# Shaping a minibinder against a DUF1643 protein

A phenylalanine on a loop, with aspartates close by in the sequence, is the landmark of this site on a DUF1643 domain-containing protein from Alphaproteobacteria. Facing it is a helical minibinder of 77 residues. All the structures and binding outcomes here come from prediction, and none has been measured.

Target sequence: MGDAIISPCGTYRYRLDRPDVFGDFNTAVIMVNPSTADATNDDATIRKLIGFRDRKAWGNLIVGNLFAYRATDVRELATASDPVGPDNDYRLCEIFLDAQQVIFAWGPRSKLPKRLRERWREVDAIARKMHCHPMSIGSPAKDLQPCHPLMLPYTSELQPWPPAALAPEGDAQ

Starting binder: MLLTDVKQKFKNLVDEWRYAAQHDPTVANFRKVLAKLAGIKALFKSATGGTDAEIQEQLNKANELERFAKINLEEAQ

Here is the predicted structure of the unmutated complex.
């Protein structure tokens, strides 16, 4: 049974849940922003994540986002007054508390408006403060960001993220 | 066998499958999961101490594990 946390106005999706039938292991996947999926409807990305879940035994799938603003075209984030969403950091903390495994999968920064390209640092800092050990699906993109899952083969293995070469100056784990 | 005891056996098998799927995805391991699962399904069908609805819920979960393990087995070959 699927579920979603959507703001009352419908503008933001803070969380999407796709539980498996076993119910005893939680995997969080952090994407860039929500598209069309809701409590009962899956889009192509969510179907791909379910394919990984079923093959790799990721258990209950919990999806969070860098930006909670719902948009099918990421360029729409540029005109949103608050693309992150007022509750998103709080909801991300709840997601990280629920998860036994955390995967970052938001894709390359170049698809974002320039002023939004550093948001990932804030989410990574939250995860590190909460002692999460984020993973990526396969090797990171050329900008060392964790790859979006849609085009990845199901044989892709989880790897610690960031790779040692990307470790942030002054904030290194 | 009590339903609660069979549920514990099933939980242990789910944990075994999860470990194999994540860390040791071999034909041998997935065949072993499927063989144990067949036995556990028979145990659910004869379990005591639960309602028919509770038993059917467990059989539905066992069928999902079977589906996943068969995918794993096919892809490991």
């Amino acid at each position: 049974m699927g579920d979603a946390i959507i703001s009352p106005c419908g503008t933001y999706r803070y969380r999407l849940d796709r539980p498996d039938v076993f119910g005893d292991f939680n995997t969080a996947v952090i994407m860039v922003n929500p598209s069309t999926a809701d409590a009962t409807n899956d889009d192509a990305t969510i179907r791909k994540l379910i394919g990984f879940r079923d093959r790799k035994a990721w258990g209950n799938l919990i999806v969070g986002n860098l930006f909670a603003y719902r948009a099918t075209d990421v360029r729409e984030l540029a005109t949103a007054s608050d693309p992150v969403g007022p509750d998103n950091d709080y909801r991300l903390c709840e997601i990280f508390l629920d998860a036994q495994q955390v995967i970052f999968a938001w894709g390359p920064r170049s698809k974002l408006p320039k002023r939004l390209r550093e948001r990932w640092r804030e989410v990574d800092a939250i995860a590190r403060k909460m002692h999460c050990h984020p993973m990526s699906i396969g090797s990171p993109a050329k900008d060392l960001q964790p790859c979006h899952p849609l085009m990845l083969p199901y044989t892709s293995e989880l790897q610690p993220w960031p790779p040692a070469a990307l470790a942030p100056e002054g904030d290194a784990q | 066998m009590l339903l609660t005891d069979v549920k514990q056996k099933f939980k242990n098998l789910v944990d075994e499958w999860r470990y194999a799927a994540q860390h040791d995805p071999t034909v041998a391991n997935f065949r072993k999961v499927l063989a144990k699962l067949a036995g556990i399904k028979a145990l659910f069908k004869s379990a005591t101490g639960g309602t028919d609805a509770e038993i059917q819920e467990q059989l539905n979960k066992a069928n999902e594990l079977e589906r996943f393990a068969k995918i794993n087995l096919e892809e490991a070959q």

The landmark is target F22. In the starting model, the binder surrounds it with F10, V14 and W17 from helix 1, and L65 and F68 from helix 3. Binder R18 forms a salt bridge with target D24, while binder I71, N72 and E75 meet target R55. Each variant is built on the best design so far, called the reference, and compared with it. Changes always refer to the binder.

1. What happens when Q22Y and F68Y put a tyrosine on each contacting helix? The variant is a poorer predicted binder. On helix 1, binder Q22 hydrogen bonds to the backbone of target K56 and A57. Tyrosine gives that up, resting against K56 and bonding to target Q101 instead. On helix 3, Y68 keeps the phenylalanine's contacts with target F22 and D54 and adds a hydrogen bond to D54. The new bonds may not repay the loss of the backbone ones, though the two changes cannot be judged separately. The starting design remains the reference.

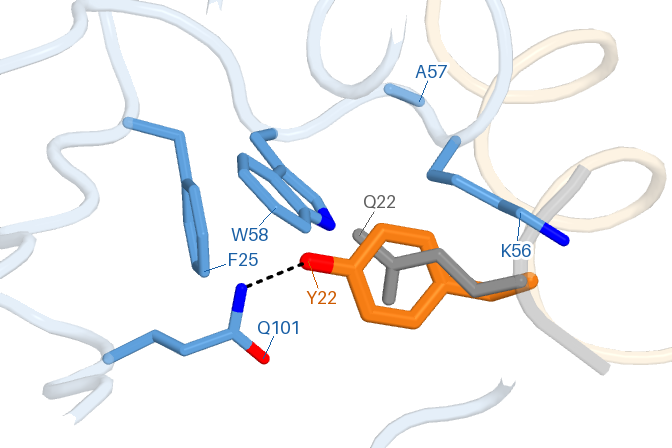
Q22Y near target K56, A57 and Q101, with the old side chain in gray, the new one in orange and target residues in blue. Here and below, any dashes link polar atoms that lie close in one sampled model; the text counts only contacts that most of the models share.

2. How does the binder fare with Q22R and A53E? The predicted effect is positive. Binder R22 keeps a hydrogen bond to the backbone of target A57 and also lies against that residue, although binder R18 loses its own bond there. Arginine combines a long stem for packing with a tip that donates hydrogen bonds, which may suit this stretch of backbone. Position 53, on helix 3, has no lasting contact with the target as either alanine or glutamate, but an indirect contribution remains possible. Both changes enter the reference.

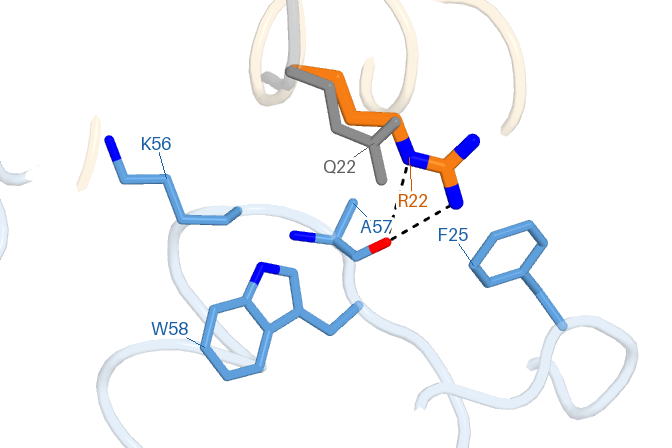
Q22R beside target F25, K56, A57 and W58.

3. What comes of pairing A21I with I71V? The result is a large predicted loss. In the reference, binder A21 on helix 1 sits against target K56, and I71 on helix 3 against target R55. The variant cannot be placed reliably on the target, so there are no new contacts to read. A branched isoleucine may crowd the space that alanine fills, or the shorter valine may offer R55 too little surface. Neither change is kept.

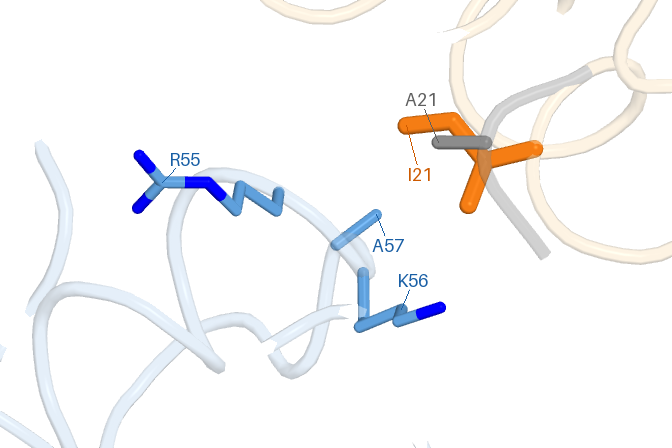
A21I next to target R55, K56 and A57.

4. Do K61F and R67Y, both on helix 3, help or hinder? Together they are predicted to be very harmful. Binder K61 lies against target V21 in the reference, and R67 forms a salt bridge with target D54. Tyrosine cannot supply that positive charge, and phenylalanine puts a rigid ring where a flexible chain was. Either could matter, but the model finds no dependable binding arrangement to inspect. The reference stands.

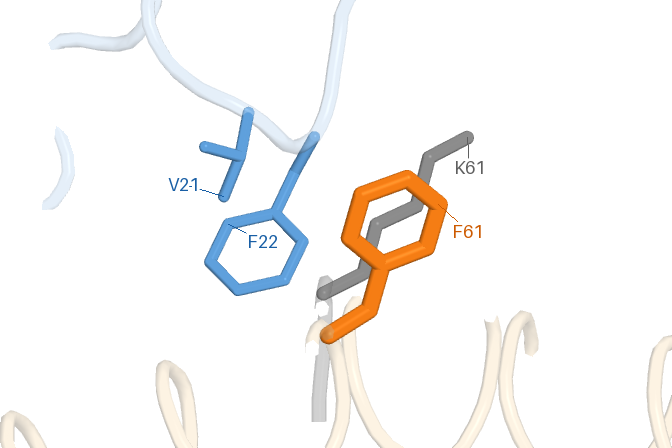
K61F alongside target V21 and F22.

5. What is the effect of R18E with E64Q? This is a much poorer predicted binder. In the reference, binder R18 on helix 1 pairs with target D24 and touches A57, while E64 on helix 3 touches target V21. Glutamate at 18 would face the aspartate with a like charge, turning attraction into repulsion. That is a plausible cause, though the variant's placement is uncertain and E64Q may contribute. Both changes are dropped.

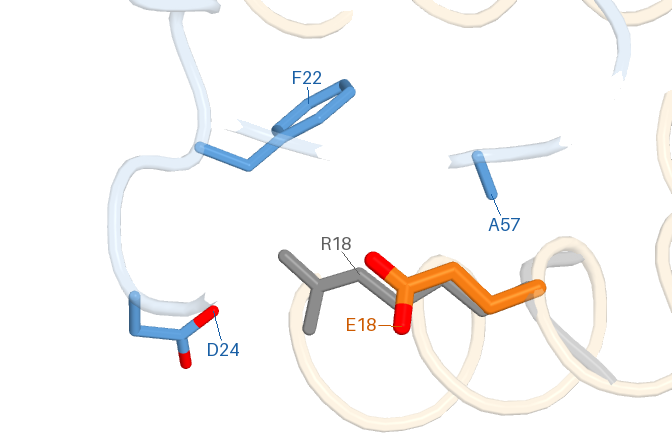
R18E near target F22, D24 and A57, with the variant overlaid on the earlier design's pose.

6. And if the same positions take R18V and E64S? The predicted effect is strongly negative, and again no trustworthy complex emerges. Valine brings no negative charge toward target D24, so repulsion alone cannot explain both results. What the two variants share is the removal of the arginine that makes the salt bridge and of the glutamate beside target V21. The reference keeps both residues.

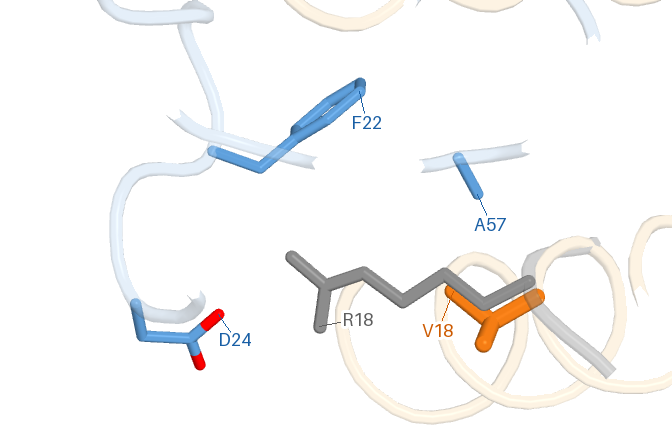
R18V near target F22, D24 and A57, shown with the variant superimposed on the earlier design's pose.

7. How do neighboring lysines, A21K and R22K, perform on helix 1? They bring a large predicted loss, with no settled position on the target. Lysine at 21 would place a long, positive side chain where alanine meets target K56, itself positive. Lysine at 22 preserves the charge but lacks the broad tip of arginine, which may matter for bonding to the backbone of target A57. These are inferences from the reference, which stays as it is.

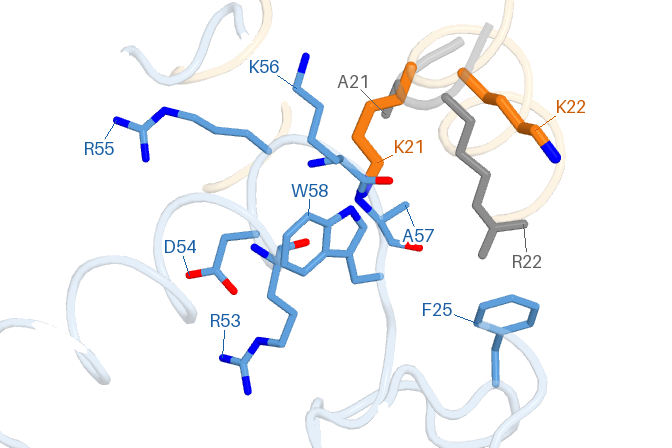
R22K and A21K by target R55, K56 and A57, with the variant set onto the earlier design's pose.

8. What do F68R and I71T do on helix 3? They make a much better predicted binder. Like the phenylalanine, binder R68 lies against target F22 and D54, but it also forms salt bridges with target D20 and D54. Arginine seems to serve both the ring and the acids around it, despite the nearby positive charge of target R53. T71 still touches target R55. Elsewhere, binder R18 gains a hydrogen bond to the backbone of F22, and binder E64 shifts from target V21 to F22, near the like charge of D54. The salt bridges are the most visible explanation, though the gain belongs to the pair. This variant becomes the reference.

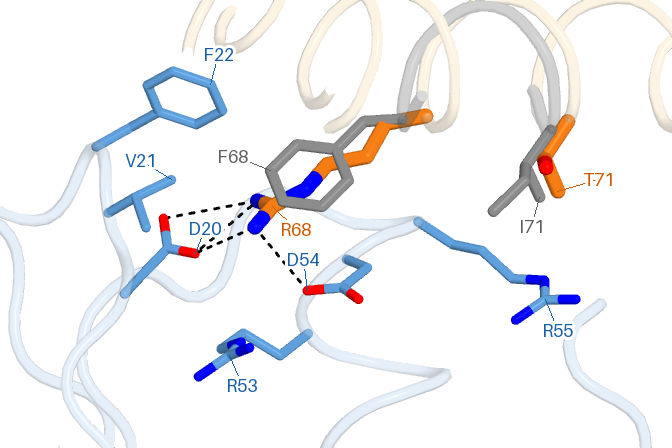
F68R and I71T among target D20, F22, R53, D54 and R55.

9. Where do A21S and R68I take the design? They are predicted to be very harmful, and the model no longer docks the binder convincingly. Isoleucine is hydrophobic but cannot reproduce the salt bridges from binder R68 to target D20 and D54. Serine adds a polar group where binder A21 meets target K56. The lost charge is a likely factor, although a cost from the serine cannot be excluded. Neither change carries forward.

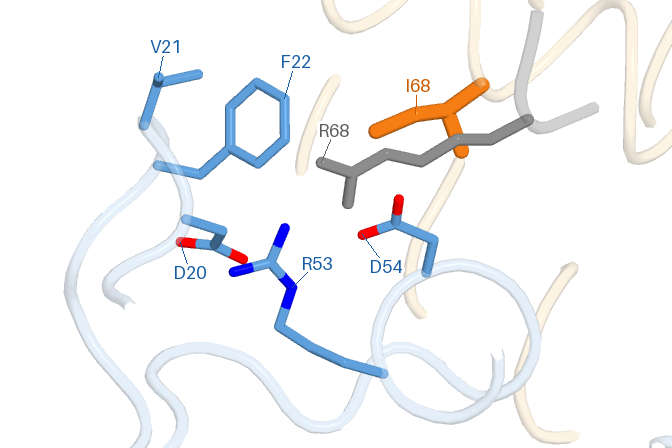
R68I facing target D20, F22 and D54.

10. What follows from R67Q and R68Y? The predicted effect is sharply negative. Binder Q67 makes no steady contact in place of the salt bridge to target D54. Y68 still lies against target F22 and D54, but the bridges to D20 and D54 are gone. Binder E64 slips back from F22 to target V21, R18 loses its bond to the F22 backbone, and binder R22 stops packing against target A57. Covering this acidic patch is apparently no substitute for matching its charge. Both arginines stay.

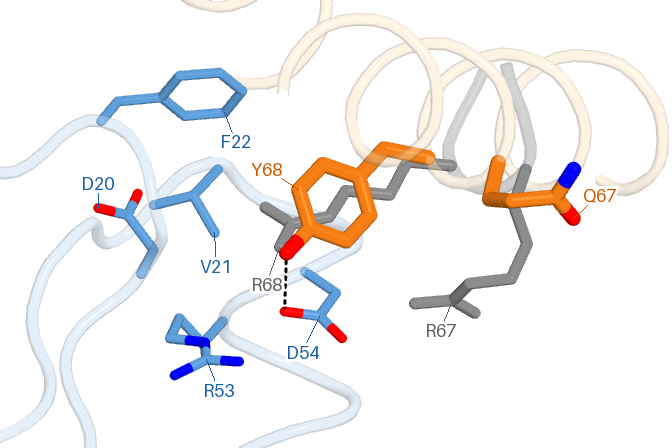
R68Y and R67Q near target D20, F22, R53 and D54.

11. How do two methionines, R22M and K41M, compare with the reference? The variant is a poorer predicted binder. Binder R22 now touches target F25 and A57 and bonds to the A57 backbone. Methionine retains only the F25 contact, and binder R18 also loses its bond to the backbone of target F22. Position 41, on helix 2, has no regular contact with the target before or after. This suggests that a long, greasy side chain does only part of arginine's job at 22. The changes are set aside.

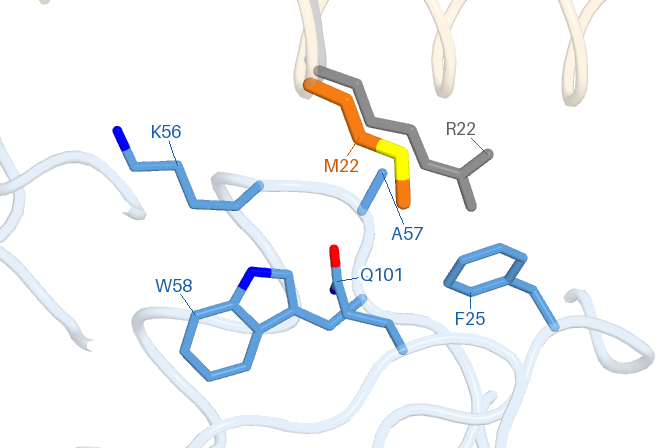
R22M beside target F25, K56 and A57.

12. What about K61T together with T71I, which restores the original isoleucine? The pair gives a predicted gain. Binder K61 only grazes target V21 and F22 in the reference, whereas the compact threonine settles against F22. Binder F10 loses its contact with that ring. Position 71 touches target R55 either way, though isoleucine may offer more nonpolar surface to the arginine's stem. The contacts do not reveal which change matters more, and both join the reference.

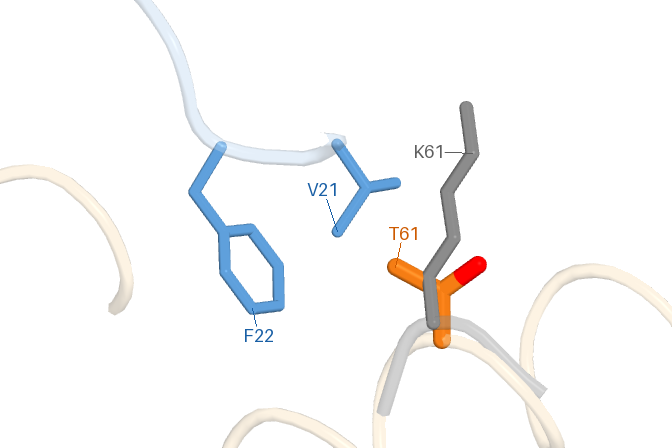
K61T next to target V21 and F22.

13. What happens when R18E and E64R swap charges between the helices? The variant is a far poorer predicted binder. E18 keeps contact with target A57 but loses the salt bridge to D24 and the bond to the F22 backbone. R64 removes a like charge near target D54, yet it leaves F22 for V21. Binder W17 also loses contact with F22, and the reference's salt bridges from binder R22 to D24 and from R67 to D54 disappear. Net charge is unchanged, so the placement of each charge appears to be what counts. The swap is discarded.

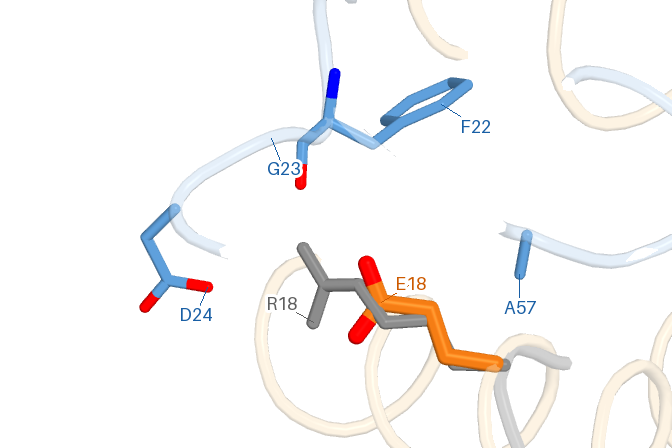
R18E near target F22, G23, D24 and A57.

14. How does R22M do when its partner is I71T? The combination is predicted to be harmful. Binder R22 pairs with target D24, touches F25 and A57, and bonds to the A57 backbone, while methionine merely brushes target K56 and A57. Binder R18 loses its hold on D24 too, and W17 comes away from target F22. T71 still meets target R55. Both variants carrying M22 fall behind, which points toward the missing arginine without clearing the threonine. The reference is unchanged.

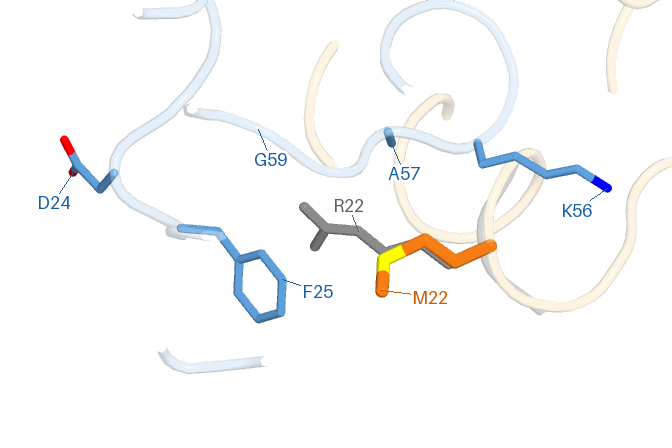
R22M near target D24, F25, K56 and A57.

15. What results from W17Y and R18Y on helix 1? The outcome is a large predicted loss. Binder W17 lies against target F22 and A57, and Y17 trades that packing for a hydrogen bond to the backbone of target D54. Y18 touches F22 and A57 and bonds to target D20 and the F22 backbone, but it cannot form a salt bridge with D24. Binder R22 loses its bridge to D24 as well. The new hydrogen bonds seem a poor exchange for tryptophan's broad surface and the charge pairs, and neither change is kept.

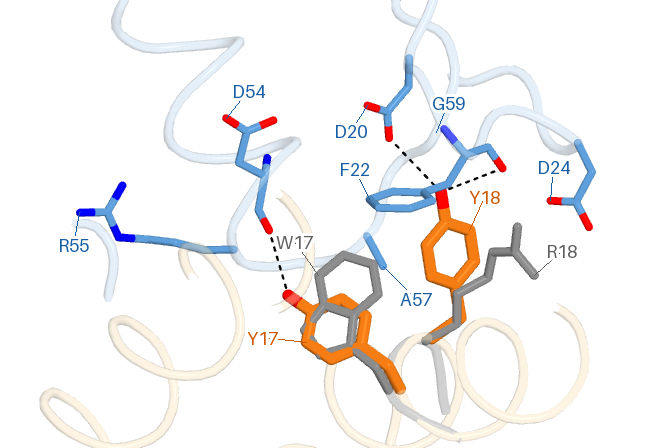
R18Y and W17Y among target D20, F22, D24, D54 and A57.

The best design is variant 12, a much better predicted binder than the start, with a confidently modelled interface. It carries Q22R, A53E, K61T and F68R, with position 71 back to isoleucine.

Final binder: MLLTDVKQKFKNLVDEWRYAARHDPTVANFRKVLAKLAGIKALFKSATGGTDEEIQEQLNTANELERRAKINLEEAQ

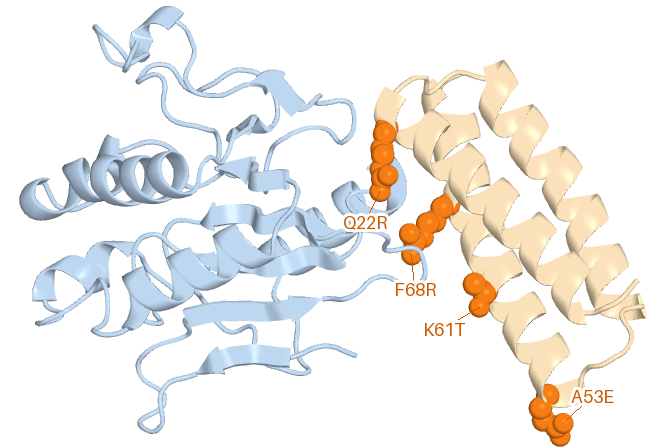
The whole final complex, with the target in pale blue, the binder in pale orange and side chains that differ from the start as orange spheres.

The predictions favor a binder that encloses target F22 and answers the surrounding aspartates with arginines. Binder V14, W17, T61, E64 and L65 provide packing around the ring. R18 and R22 pair with target D24 and bond to the nearby backbone, R67 pairs with D54, and R68 reaches both D20 and D54 while also touching F22. Along the target's helix, a small A21 fits against K56, and binder I71, N72 and E75 give R55 nonpolar contact, a backbone hydrogen bond and an opposite charge.

Since every variant changes two residues, these preferences are inferred from pairs. The predictions disfavor replacing any of those arginines with a neutral side chain, even one that keeps some packing, and they disfavor an acid at 18, facing target D24. They also argue for caution with anything larger than alanine at 21, and with a tyrosine at 17 or a phenylalanine at 61.